# A minibinder along the first strand of a bacterial transcriptional regulator

The starting design is a 94-residue minibinder that holds the long N-terminal strand of its target, a bacterial transcriptional regulator, between its own first and fourth strands. Its helices cover that strand's hydrophobic side chains, while its middle strands meet a neighbouring, partly acidic surface. All structures here are modeled, so every effect on binding is a prediction and not a measurement.

Target sequence: MKNLSVTIRAELEVPDHWELVEHPSGMQVIRIGDHFVDFDLAPLTTTSDSPDAEWSDVDQDLVEEVLDAIAGMDSSLELAPQQ

Starting binder: SRMRVNLQLNPLVIYDPDTNTAELVVEAIVNGVRSERTRTYTGEDSLREALDAILDAIRFLVRARAPVEVEARADTDEPLFEEFIREARRILAQ

Structure prediction before any mutation:
Amino acid sequence: MKNLSVTIRAELEVPDHWELVEHPSGMQVIRIGDHFVDFDLAPLTTTSDSPDAEWSDVDQDLVEEVLDAIAGMDSSLELAPQQ
Amino acid sequence: SRMRVNLQLNPLVIYDPDTNTAELVVEAIVNGVRSERTRTYTGEDSLREALDAILDAIRFLVRARAPVEVEARADTDEPLFEEFIREARRILAQ
């Protein structure tokens, strides 16, 4: 057996109309409409509210919307003047 | 207006070279609330797939311009662990 242990610490700023909720699986996730978004290993999503929900990254449009919402707020503050 | 989310991920990779099986156990602490999730990878690329999942998480946080800190501890006789550490440093230096 060979082991690798990692610690990742980060602070995210997300739109304040997103909801931080406890999913029925017991995890703290973000709810956006009828989607749940989990940041464990890159954004994983589900529409299931079952304790046994399957989490995946197959909804890449949602994943990109999540990333754009986080980065877009920072990007708008950094836009360079044009003309 | 923005809401702050404090995230700590503690991925642990347990690799069995005899069976080519990598278990990825991720402890996540989100605004102080703990959860844990396990993924299992099998086959010739099992270890690489498990390590890539961690690198993808780091890449996402860098793309999001989040303040991020990463620490790693690894068994020294596995070359893919050294490759992981080197790649993680490269991503964080961008």

## The shared sheet and its flanks

Round 1, R39E/V70S, ranks far lower than the start. Binder R39 lay against target L41 and binder V70 against target I8; neither replacement keeps a stable contact, and the binder shifts. Placing an acid near target D40 may be the problem, but the two substitutions are not tested separately.

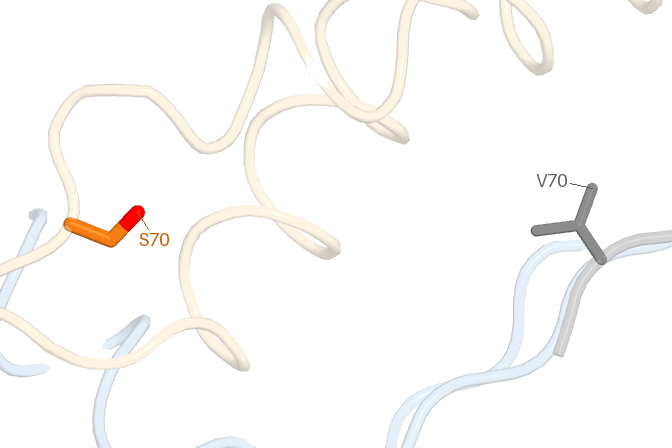
V70S, with the old binder overlaid on the new pose, the old side chain gray and the new orange; target residues, blue in close-ups, are too distant to appear. In every panel, a dashed line is a polar contact in that particular model; the text counts only contacts that most of the models share.

In round 2, F60M/P67Q/V70D/E78S ranks about level with the start. In the first helix, M60 keeps target F39, P43 and L67 while trading I70 for A42. The other substitutions give up a backbone hydrogen bond to target E11, packing on I8 and a salt bridge to K2. The contacts don't explain this tolerance, but losing binder V70 now seems an insufficient explanation for round 1.

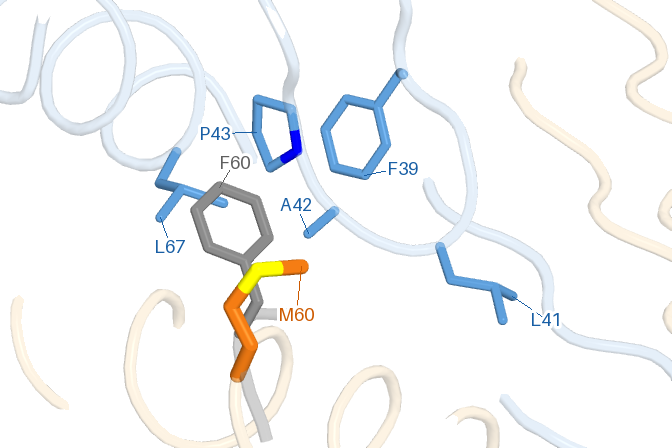
F60M, with the old binder overlaid on the new pose, beside target F39, A42, P43 and L67.

Round 3 brings V33S/R37V, and the rank hardly moves. These third-strand positions still touch target Q28 and M27, respectively, but valine cannot keep the arginine's salt bridges to target D38 and D40. Those bridges appear dispensable here.

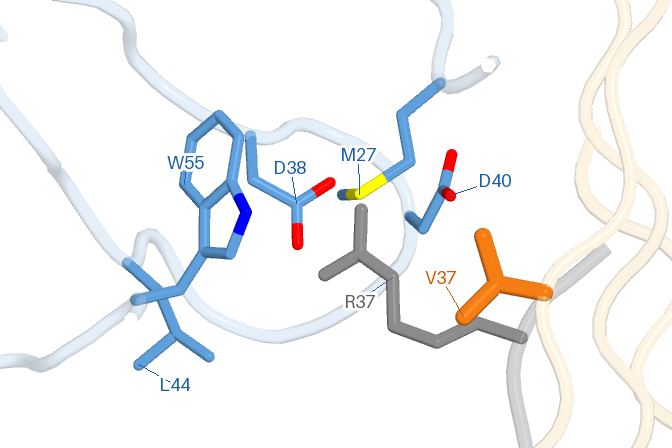
R37V near target M27, D38 and D40.

V33I/E71K/D75T/F84W, in round 4, also ranks about the same. Binder K71 and T75 preserve backbone hydrogen bonds to target T7 and N3, although the lysine approaches the like charge of target R9. The larger I33 and W84 reach the same partners as before, target Q28 and L4/V6.

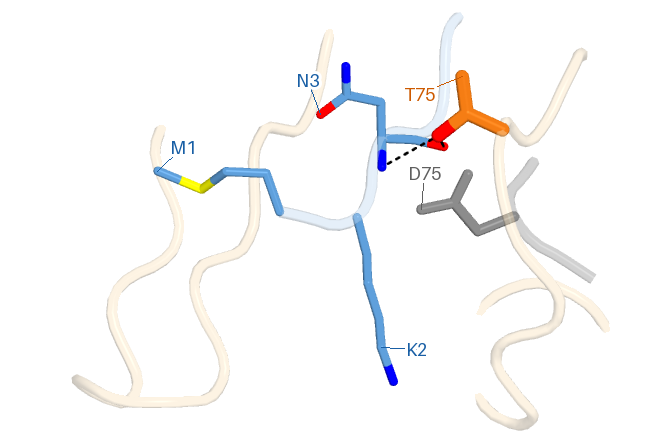
D75T beside target M1, K2 and N3.

Round 5, L9W/V70Y, leaves the rank essentially unchanged. On the first strand, W9 retains target I8 and D40 and adds packing and a hydrogen bond at target F39. Binder Y70 meets target V6 instead of I8. The aromatic rings seem to fit without offering a net advantage.

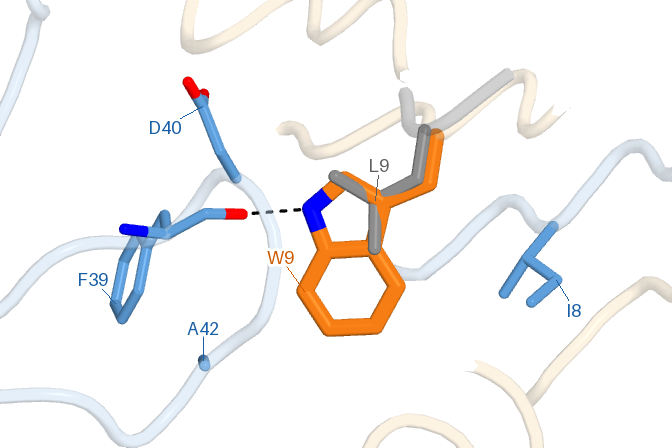
L9W among target I8, F39 and D40.

With M3R/A28T/E71D/D75R, round 6 ranks alongside the start. Binder R3 gains hydrogen bonds to target D16 and W18 but loses methionine's packing on V14 and D16. Binder T28 only grazes the target, D71 keeps its strand pairing, and R75 loses the hydrogen bonds to target N3. Gains and losses may cancel.

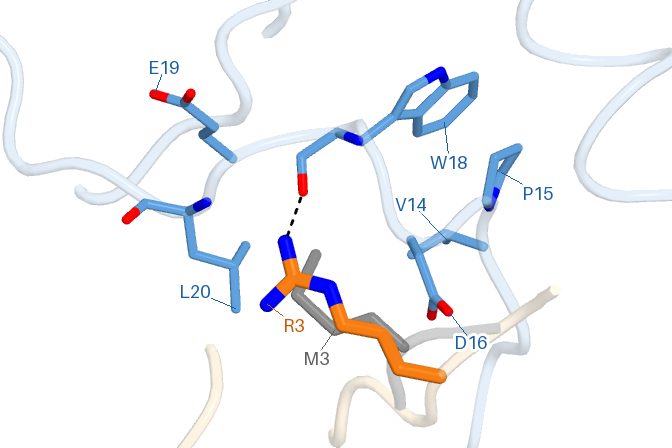
M3R beside target V14, D16, W18 and L20.

Round 7, N31M/A74G, ranks neither higher nor lower. The binder's loop residue 31 still rests on target L20, and position 74 only brushes target N3 and L4 with or without its methyl group, so neither changes partners.

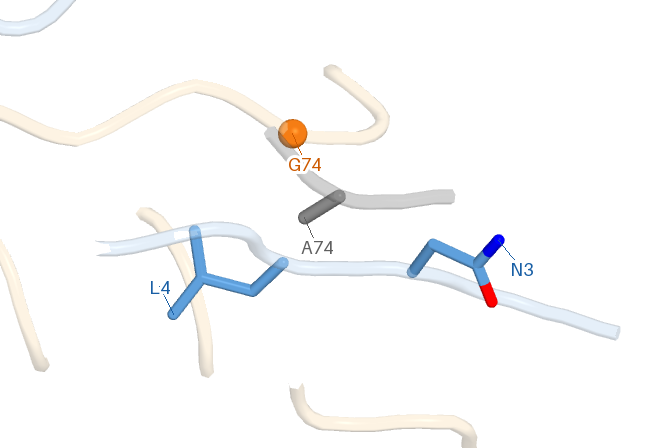
A74G opposite target N3 and L4.

The rank holds steady for R4F/Q8E/I58M/R65H in round 8. Binder F4 now lies across target E11 and E13, E8 adds a salt bridge to target R9, M58 stays on target I8, and H65 reaches target A71. Elsewhere, binder E78 lets go of target K2, which may offset these additions.

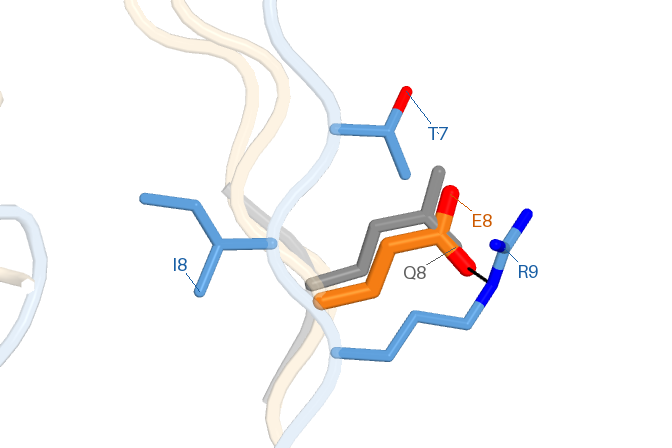
Q8E facing target T7, I8 and R9.

Round 9, L9A/D77K, ranks much like the start, which is still the running best. Alanine loses leucine's packing on target I8 and D40 but keeps the backbone bond to I8, and binder position 77 remains out of contact. Together with round 5, this suggests that side-chain size matters little at binder position 9.

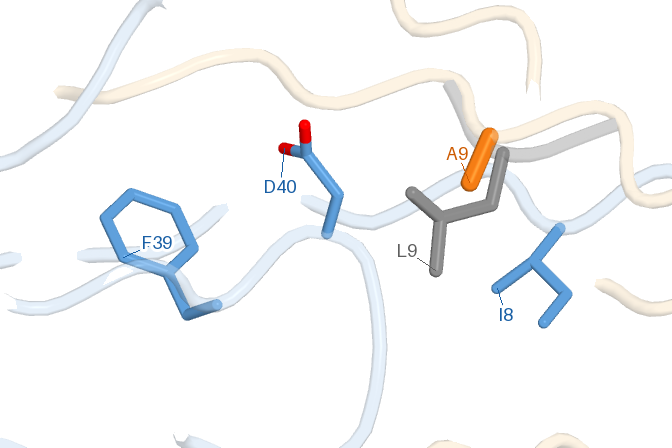
L9A near target I8, F39 and D40.

## The start of the first strand and the loops

In round 10, R2F/L7W/S35M/A57K ranks lower. Binder R2 made a salt bridge to target E13 and hydrogen bonds to the backbone of target E13 and I70; phenylalanine keeps only packing on E13 and V14. Binder W7 gains target F39, M35 gains target Q28, and K57 bonds to the backbone of target F39 and D40. Lost polar contacts or crowding near F39 could be responsible.

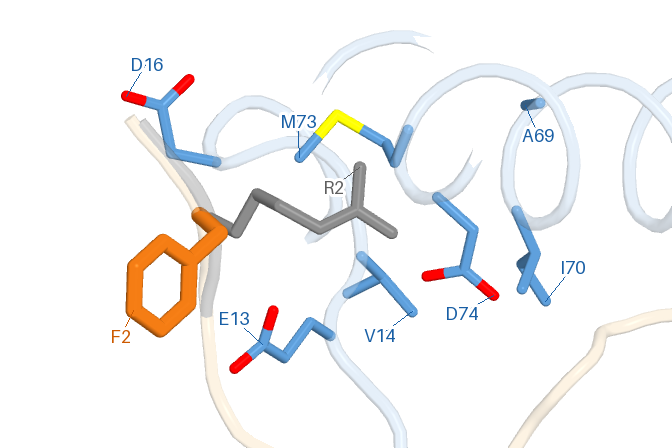
R2F beside target E13, V14, I70 and M73.

Round 11, N31E/E78D, ranks higher and becomes the running best. Both loop positions keep their partners: E31 rests on target L20, and the shorter D78 still forms a salt bridge with target K2. Elsewhere, binder M3 gains target W18, L9 gains target L41 and R39 pairs with target D40, while V5 leaves target V14. The same gains came without benefit in round 7, so the contacts leave this improvement largely unexplained.

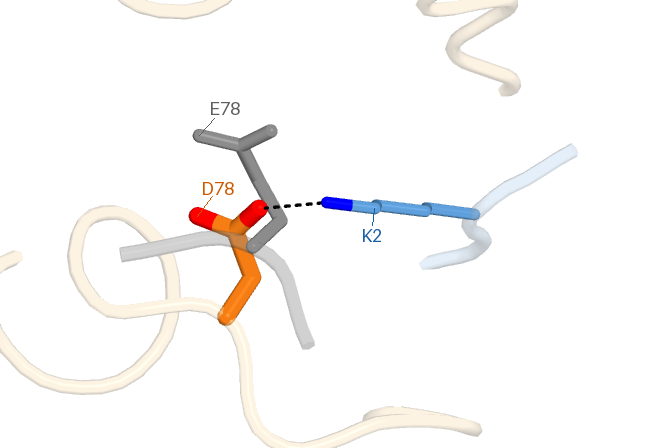
E78D next to target K2.

Adding M3Y/A28K in round 12 ranks better again, and both are carried forward. Binder Y3 keeps methionine's contacts with target V14, D16 and W18, adds P15, and hydrogen-bonds to the backbone of W18. On the second strand, where alanine made no lasting contact, K28 reaches target D38 with a salt bridge and the Q28 backbone with a hydrogen bond. Tyrosine's mix of ring and hydroxyl, or lysine's reach and charge, may supply what R3 and T28 lacked in round 6.

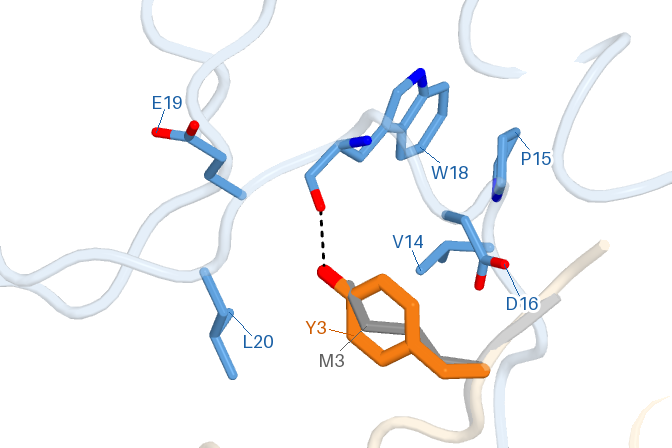
M3Y against target V14, P15, D16 and W18.

Round 13, V5L/R39M/A66V/R73T, ranks higher still and is the new running best. Binder L5 keeps its backbone pairing with target L12 and extends to target L20 and I30. Binder V66 settles on target A10 and L12, where alanine had only a glancing contact. M39 gives up the salt bridge to target D40, and T73 preserves the backbone bond to target S5. Fuller hydrophobic packing is a plausible cause, though no substitution is isolated.

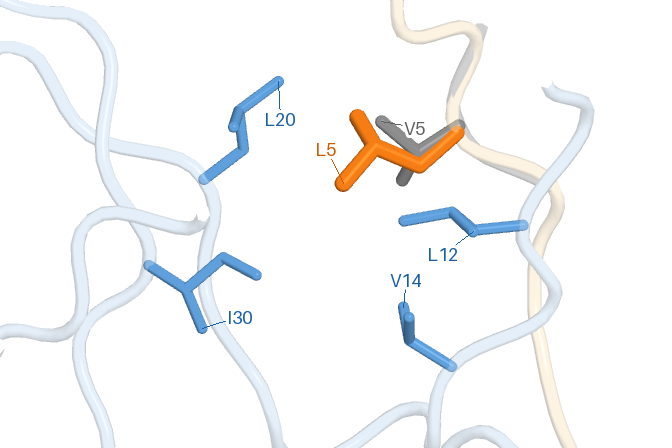
V5L among target L12, V14, L20 and I30.

## The acidic patch and the length of the first strand

R37E/E69D, in round 14, ranks far worse than the running best. Binder R37 lay against target M27, L44 and W55 and paired with D38 and D40. Glutamate keeps only M27 and brings negative charge close to both acids. Binder D69 retains its backbone bond to target R9 and adds a salt bridge. Since valine at 37 was tolerated in round 3, albeit in an earlier background, repulsion is a likelier cause than the missing bridges.

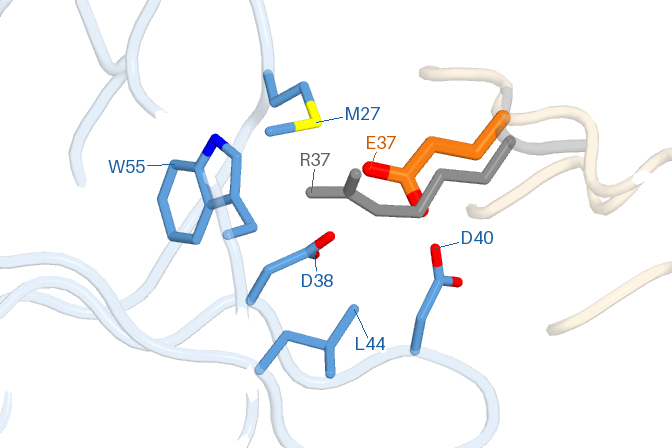
R37E beside target M27, D38, D40, L44 and W55.

Round 15, R4M/L12M/V13A/A53M, also ranks far lower. Binder M4 spreads from target E11 onto L12 and E13, and binder M53 closes on target L41. However, M12 loosens from target S5, A13 keeps its backbone bond to target L4 with a smaller side chain, and binder S35 and R37 leave target M27. Alanine's weaker strand preference or added bulk in the helix might disturb the sheet, but the contacts single out neither.

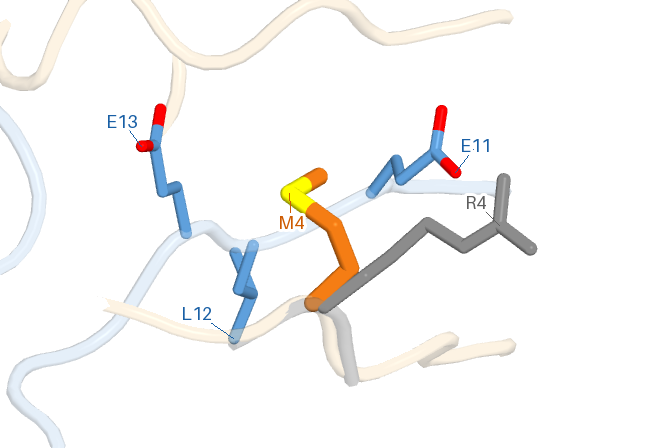
R4M across from target E11, L12 and E13.

In round 16, L7I/Y15N ranks worse and is not kept. Both positions retain their backbone pairing, and I7 adds target F39 to its contact with target L12. But N15 loses the tyrosine's packing on target K2, and binder V66 comes off target A10. The missing ring or the altered branching at position 7 could account for the drop.

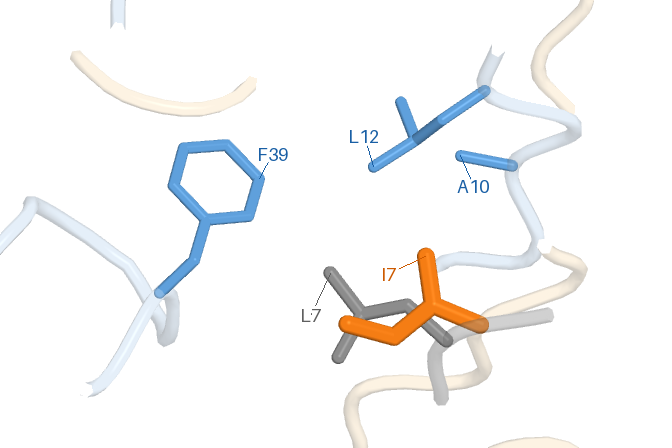
L7I among target A10, L12 and F39.

## The whole interface

The overall best is the round 13 design, which carries M3Y/V5L/A28K/N31E/R39M/A66V/R73T/E78D. It ranks far higher than the start, and its interface is predicted with confidence.

Final binder: SRYRLNLQLNPLVIYDPDTNTAELVVEKIVEGVRSERTMTYTGEDSLREALDAILDAIRFLVRARVPVEVEATADTDDPLFEEFIREARRILAQ

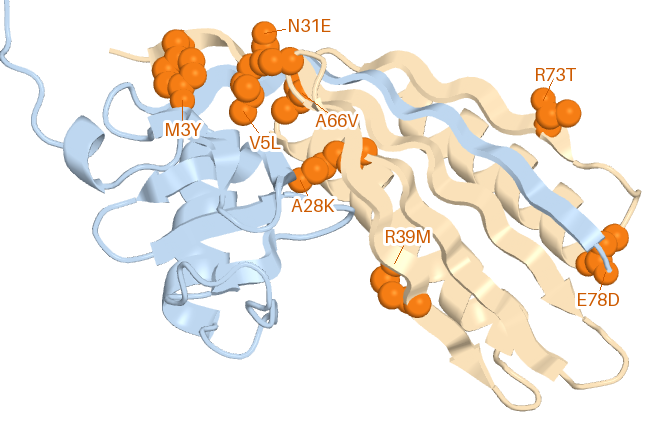
The final complex, with the target pale blue, the binder pale orange and side chains that differ from the start as orange spheres.

The predictions favor a binder that pairs with both edges of the target's first strand and covers its hydrophobic face, here with binder I54, I58, L61, F81 and F84. On that frame they favor tyrosine at binder position 3 against target V14 to W18, leucine at 5 toward target L20 and I30, and valine at 66 over target A10 and L12. The preferred charges are lysine at binder 28 facing target D38, aspartate at 78 beside target K2, and glutamate at 31. These arrived in groups, so their individual contributions remain inferred.

The predictions argue against acids at binder 37 and 39, near target D38 and D40, where arginine or a hydrophobic residue is tolerated. More tentatively, they favor keeping binder R2, L7, L12, V13 and Y15, and small side chains at 53 and 57, since each was changed only in a lower-ranking design.